# Side-chain swaps in a nanobody designed against PaaD

The target is the phenylacetic acid degradation protein PaaD, a thioesterase from *Desulfurella*.

Target sequence: MNVVEFLKENDQVSKWLNIDVVEAKEGYVCTQMTVRKGMLNAAGVCHGGVIFSLSDYTFAIASNIYGNVALAISANINFANAAKEGDVLIAKAKELNRTRKLGIYVITVERESDNKLIAVFNGEVFIKSESILKR

Starting nanobody, numbered sequentially: QLQLVESGGGLVQAGGSLRLSCTASGFTIPDGWFRQGPGKEREFVASIGVYSGKPYYADSVKGRFTISRDNAKNTLYLQMNSLKSEDTAVYYCAARDPYSSLGDGTYPYWGKGTRVTVSS

In silico complex, binder last:
Amino acid sequence: MNVVEFLKENDQVSKWLNIDVVEAKEGYVCTQMTVRKGMLNAAGVCHGGVIFSLSDYTFAIASNIYGNVALAISANINFANAAKEGDVLIAKAKELNRTRKLGIYVITVERESDNKLIAVFNGEVFIKSESILKR
Amino acid sequence: QLQLVESGGGLVQAGGSLRLSCTASGFTIPDGWFRQGPGKEREFVASIGVYSGKPYYADSVKGRFTISRDNAKNTLYLQMNSLKSEDTAVYYCAARDPYSSLGDGTYPYWGKGTRVTVSS
Repeated sequence: MNVVEFLKENDQVSKWLNIDVVEAKEGYVCTQMTVRKGMLNAAGVCHGGVIFSLSDYTFAIASNIYGNVALAISANINFANAAKEGDVLIAKAKELNRTRKLGIYVITVERESDNKLIAVFNGEVFIKSESILKR
Repeated sequence: QLQLVESGGGLVQAGGSLRLSCTASGFTIPDGWFRQGPGKEREFVASIGVYSGKPYYADSVKGRFTISRDNAKNTLYLQMNSLKSEDTAVYYCAARDPYSSLGDGTYPYWGKGTRVTVSS
């Protein structure tokens, strides 16, 4: 079982949201999610917390794919445009920098139909020597 | 170098059909069709989700045009049925870099276009 398979199997929020991993490799991760009725806020658009969760899952894959435990120490999201029920959201993680101890990532969330920016997520991880796939 | 090559344009009578093709070389994934009629701005016609495979259409072509893609050949198709004189335009294939996120709704790569003329 590789790290991506481990995260897919054990991350219950991503299962609940039905987030698909489209591509995962060192330095780049892409996920997708369709906005469902149960994800809407009181204004009738996709809840910011759902968009955060999509971004955070994508960030977790990108930072942990190397095998070491990577713990989020900072996360920020800025919402650019609303997403509606039925929209397909594409989240792409880009690794900006990775040292032995620190990783810095940007996740962009776009709507597939028109490539409109929905949100930008920024995250930083602390990288431990411990393996994520321990016994 | 990246290249997008459209084909299948031509002269057709109203009510007729044409099938456009766009083959991409290199790393790009062609996923959109646009058109520019005489004296008009370039407008969206159809796109297909690179990741989902879901088709998207401009209202003016819904029910008449069908977009599809053959991933093995990296080729994008536009089946155009029930053609009208208003469909007369140069049709452009567009592609994105799958590893880039610009967020502005634009396409960085374009073909040279194929002309479609619909006669009455």

All structures and changes in binding described here come from computation, not experiment.

## 1. S100->A

Binder S100, in CDR3, only grazes target K92. The swap to alanine is predicted to be neutral, and the starting nanobody remains the template. A100 has no stable target contact, suggesting that the serine hydroxyl contributes little.

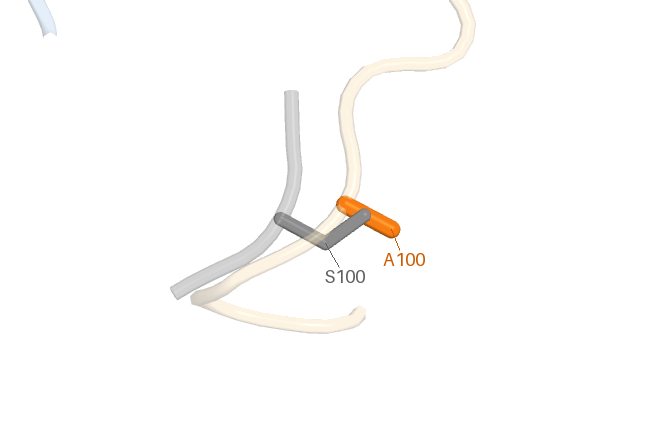
S100->A, with the old side chain gray and the new one orange; target residues, blue in close-ups, are too distant to appear here. Only one of the repeated predictions is pictured each time, with dashes for its possible hydrogen bonds; the text goes by what most predictions agree on, which may be fewer bonds.

## 2. Y51->R

Arginine replaces binder Y51, a CDR2 residue that lies against target V22, C30, I90 and K92, hydrogen bonds to K92 and has a backbone hydrogen bond with E112. Predicted binding is weaker. The variant cannot be placed reliably on the target, so its contacts are unknown. A flexible cation probably suits this largely nonpolar patch less well than an aromatic ring.

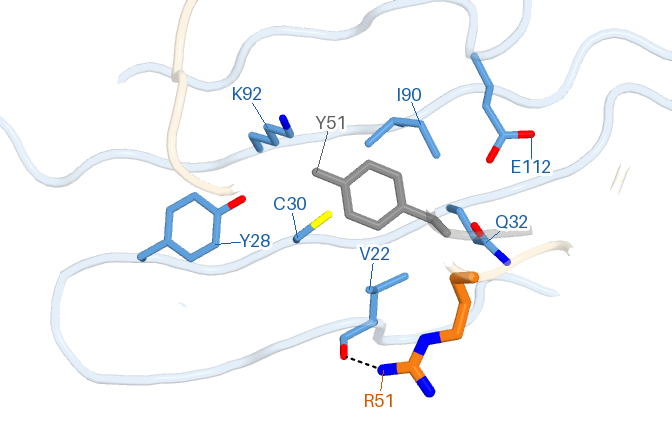
Y51->R with target V22, C30, I90, K92, E112 and their neighbours.

## 3. R96->S

Binder R96, in CDR3, rests against target N115 and hydrogen bonds to it. With serine here, the design is expected to be a much weaker binder. No dependable bound arrangement emerges, but serine plausibly lacks the reach and charge that this position needs.

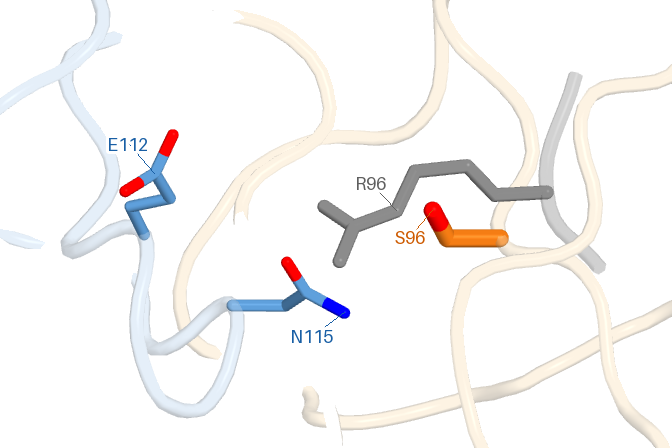
R96->S laid onto the template's pose, with target E112 and N115.

## 4. T28->I

This swap puts isoleucine at binder T28, a CDR1 position with no stable target contact. It is predicted to be beneficial, and I28 enters the template. The isoleucine makes no lasting contact either, so the contacts do not explain the gain.

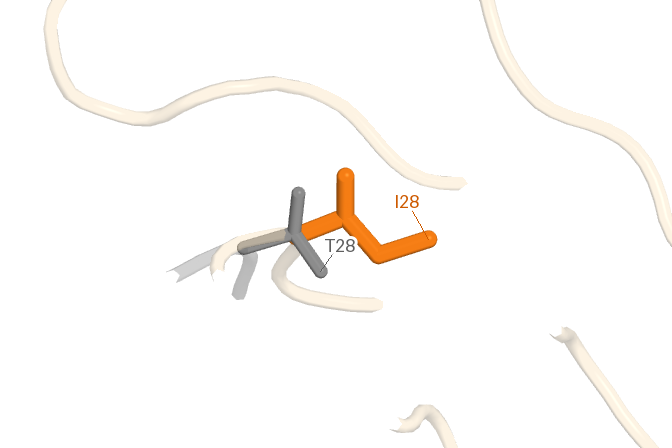
T28->I, with no target residue near enough to draw.

## 5. V50->L

Binder V50, in CDR2, brushes target E112 and is lengthened to leucine. Predicted binding is stronger, and L50 is carried forward. The leucine still only brushes E112, while binder L102 takes over from R96 in packing against target N115. The benefit may be indirect, with the larger nonpolar side chain adjusting how the loops sit.

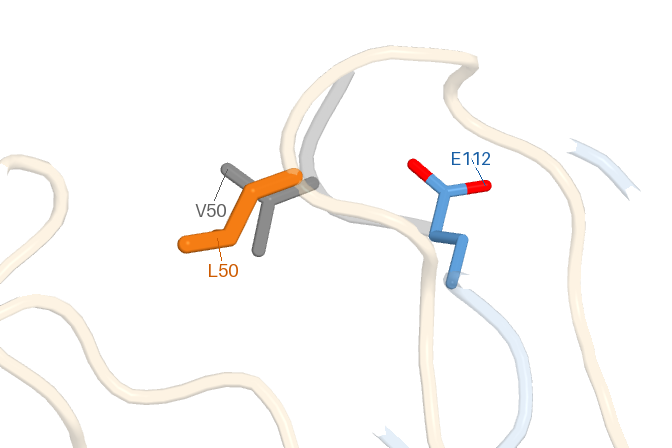
V50->L beside target E112.

## 6. G103->M

Methionine replaces binder G103, a CDR3 residue with backbone hydrogen bonds to target E110 and the main chain of L117. Predicted binding is essentially unchanged, and the template keeps glycine. M103 retains the bond to E110 but not the one to L117. The position seems to have room for a side chain without profiting from this one.

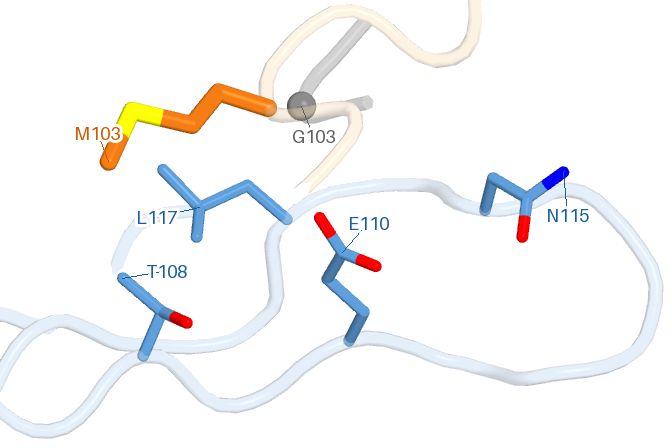
G103->M with target T108, E110, N115 and L117.

## 7. S100->A

In the current template, binder S100 has a backbone hydrogen bond with target K92. Swapping it for alanine is again predicted to be neutral, so serine stays. A100 makes the same bond, which needs no side-chain hydroxyl and probably accounts for the tolerance.

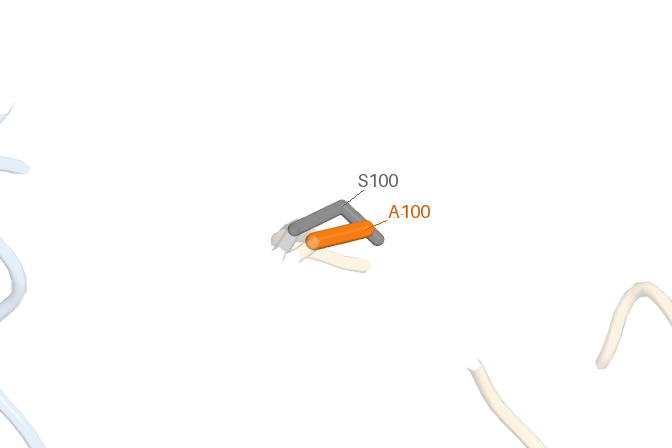
S100->A, with no target residue within drawing range.

## 8. Y99->K

Binder Y99, in CDR3, leans on target E23 and Y28, hydrogen bonds to E23 and has a backbone hydrogen bond with K94. The lysine design is expected to be a weaker binder than the template.

K99 forms a salt bridge with E23 but sits near the like charge of target K25 and gives up the ring's packing. Binder R96 also loses the salt bridge it makes with target E110 in the template, though it no longer crowds target K92, and binder S100 loses its bond to K92. One new ion pair apparently cannot repay these losses.

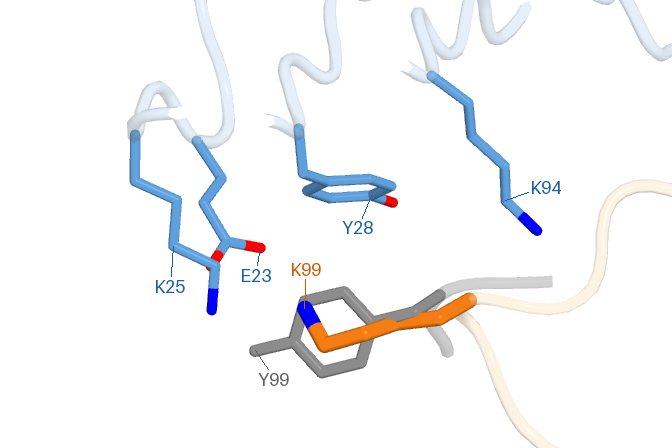
Y99->K with target E23, K25, Y28 and K94.

## 9. L50->R

Binder L50, in marginal contact with target E112, becomes arginine. The swap is predicted to be strongly deleterious. Despite their opposite charges, R50 forms no salt bridge with E112. Among other shifts, binder Y99 loses its packing and hydrogen bond with target E23, while binder R96 regains packing on target N115. A long, charged side chain here may disturb the arrangement of the loops.

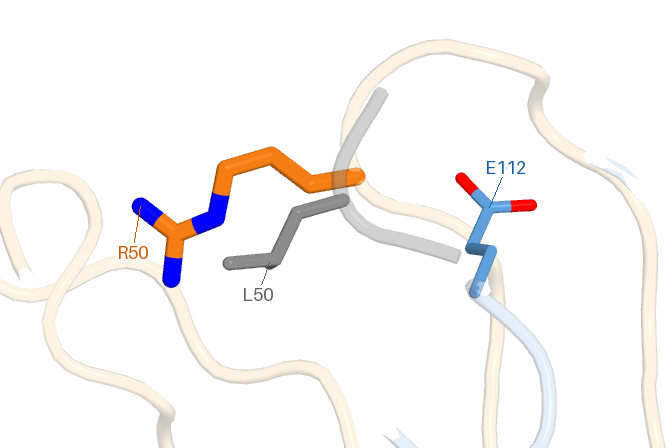
L50->R beside target E112.

## 10. L102->F

Phenylalanine replaces binder L102, which sits against target N115 and has a backbone hydrogen bond with E110. Predicted binding is weaker. F102 preserves both contacts, but binder R96 loses its salt bridge with E110, and binder Y51 no longer packs against target V22. The bulkier ring may fit only at the expense of contacts elsewhere.

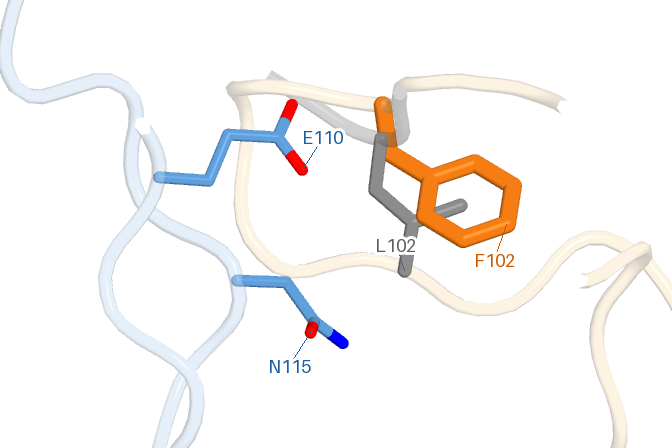
L102->F with target E110 and N115.

## 11. S52->R

Binder S52, in CDR2, holds target E112 through side-chain and backbone hydrogen bonds. A swap to arginine is predicted to be deleterious. R52 abandons those bonds and merely skims target D20 and Q32. The adjacent binder Y51 also loses its packing on target K92 and its backbone bond with E112. A short hydroxyl side chain seems to meet this glutamate better than a long cation does.

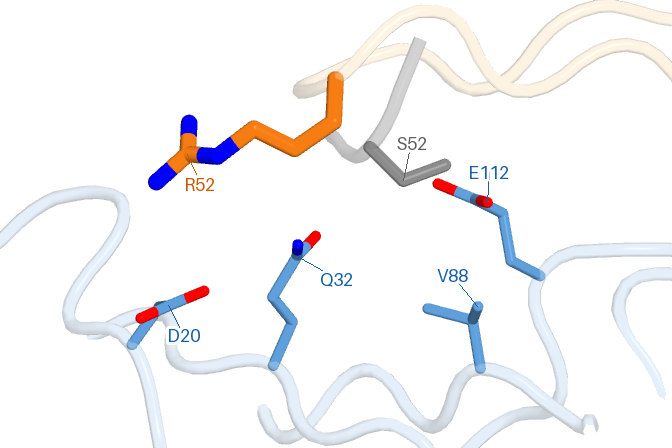
S52->R with target D20, Q32, V88 and E112.

## 12. D31->N

Binder D31, in CDR1, has no persistent target contact, and asparagine removes its charge while keeping its size. The design is expected to be a stronger binder and becomes the template.

N31 also lacks a persistent contact. Elsewhere, binder Y51 gains packing against target E112, and binder G103 loses its backbone bond with target E110. Removing a negative charge may ease the approach to these glutamates or alter the loop's shape, but the contacts do not settle the cause.

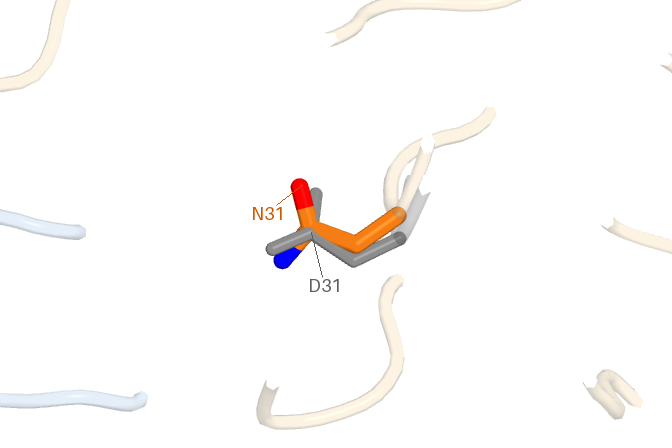
D31->N, with no target residue close enough to show.

## 13. G103->M

Binder G103 now contacts the target through a main-chain hydrogen bond with L117. With methionine in its place, predicted binding stays about the same, and the swap is not kept. M103 packs against target T108 and L117, but the bond to L117 disappears, as does a backbone bond between binder D104 and target K116. The added packing and lost hydrogen bonds may roughly cancel.

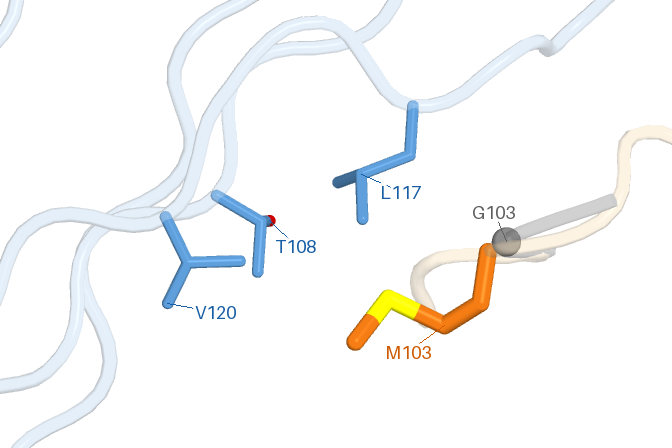
G103->M with target T108, L117 and V120.

## 14. Y51->K

Lysine replaces binder Y51, which now packs against target C30, I90, K92 and E112 and keeps its hydrogen bonds with the latter two. The result is expected to be a weaker binder. K51 lies along target V22, C30 and I90 and retains the backbone bond with E112, but it no longer engages K92. As with arginine, the likely costs are the missing ring and a positive charge brought toward a target lysine.

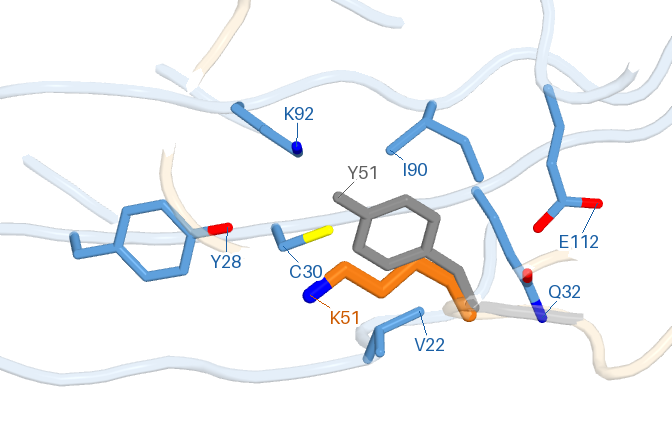
Y51->K with target V22, C30, I90, K92, E112 and their neighbours.

## 15. L50->K

Binder L50 still makes only glancing contact with target E112. When it becomes lysine, predicted binding is far weaker. The modelled complex is too uncertain to assign contacts. Together with the arginine result, this suggests that the position needs a nonpolar side chain despite the nearby glutamate.

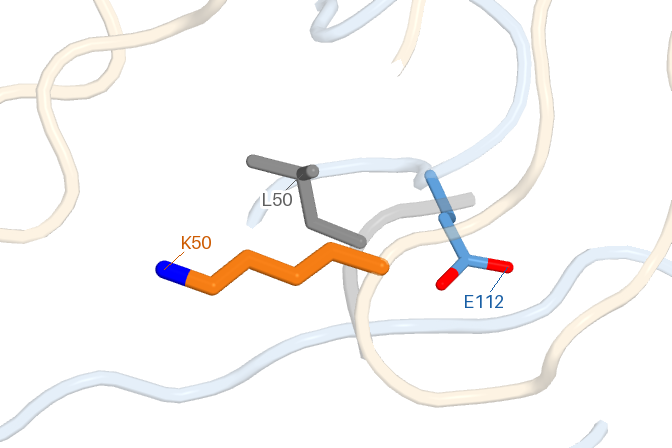
L50->K beside target E112.

## 16. R96->V

Binder R96 forms a salt bridge with target E110 and a hydrogen bond with N115, while lying near the like charge of target K92. Replacing it with valine is predicted to be highly deleterious. V96 scarcely reaches N115 and cannot pair with E110. Binder Y51 also loses packing on target E112, and binder D104 its bond with target K116. Both polar serine and nonpolar valine fare poorly here, so arginine's length and charge probably outweigh any repulsion from K92.

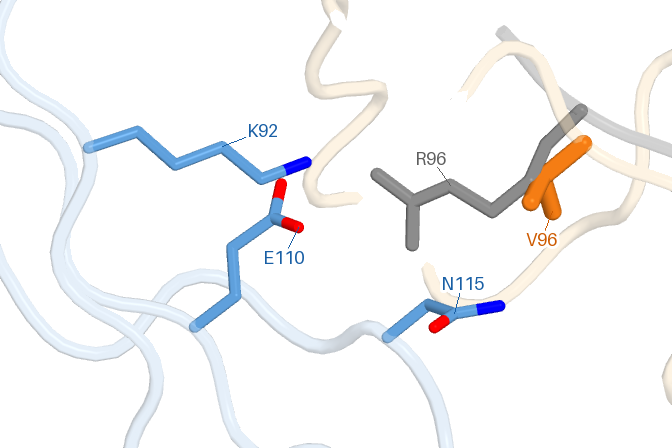
R96->V with target K92, E110 and N115.

## What the predictions favor

The best design carries T28->I/D31->N/V50->L and is expected to be a much stronger binder than the starting nanobody. Its interface is modelled with moderate confidence.

Final sequence: QLQLVESGGGLVQAGGSLRLSCTASGFIIPNGWFRQGPGKEREFVASIGLYSGKPYYADSVKGRFTISRDNAKNTLYLQMNSLKSEDTAVYYCAARDPYSSLGDGTYPYWGKGTRVTVSS

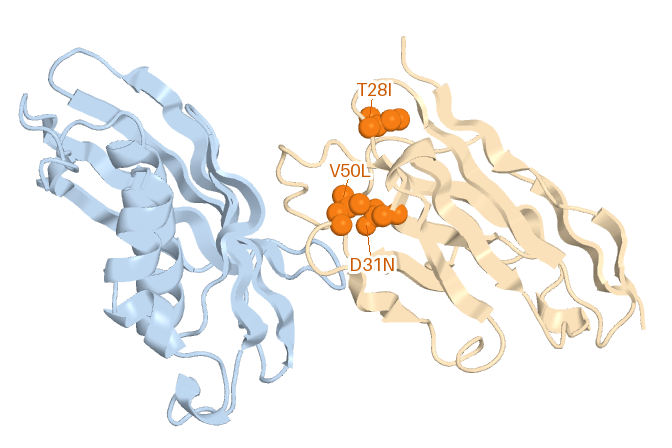
The final complex, with the target pale blue, the binder pale orange and the side chains that differ from the start as orange spheres.

In the model, CDR2 and CDR3 carry the interface, covering the target's strands and its loop from E112 to L117. The predictions favor tyrosine at binder position 51, against target C30, I90 and K92, and at 99, against target E23 and Y28. They also favor a small hydrogen-bonding residue at 52 for target E112, arginine at 96 for target E110 and N115, and leucine over phenylalanine at 102. Binder Y56, P98, S101 and D104 make contacts too, but their preferences are untested.

Binder positions 100 and 103 bond through the backbone and accept alanine and methionine, respectively, without predicted gain. The predicted gains come from residues with little or no direct contact: isoleucine at 28, asparagine at 31 and leucine at 50.

The predictions argue against shortening binder R96 and against placing positive charge at 50, 51, 52 or 99. A nearby target glutamate is not reason enough to add a cation where it would displace good packing or hydrogen bonds.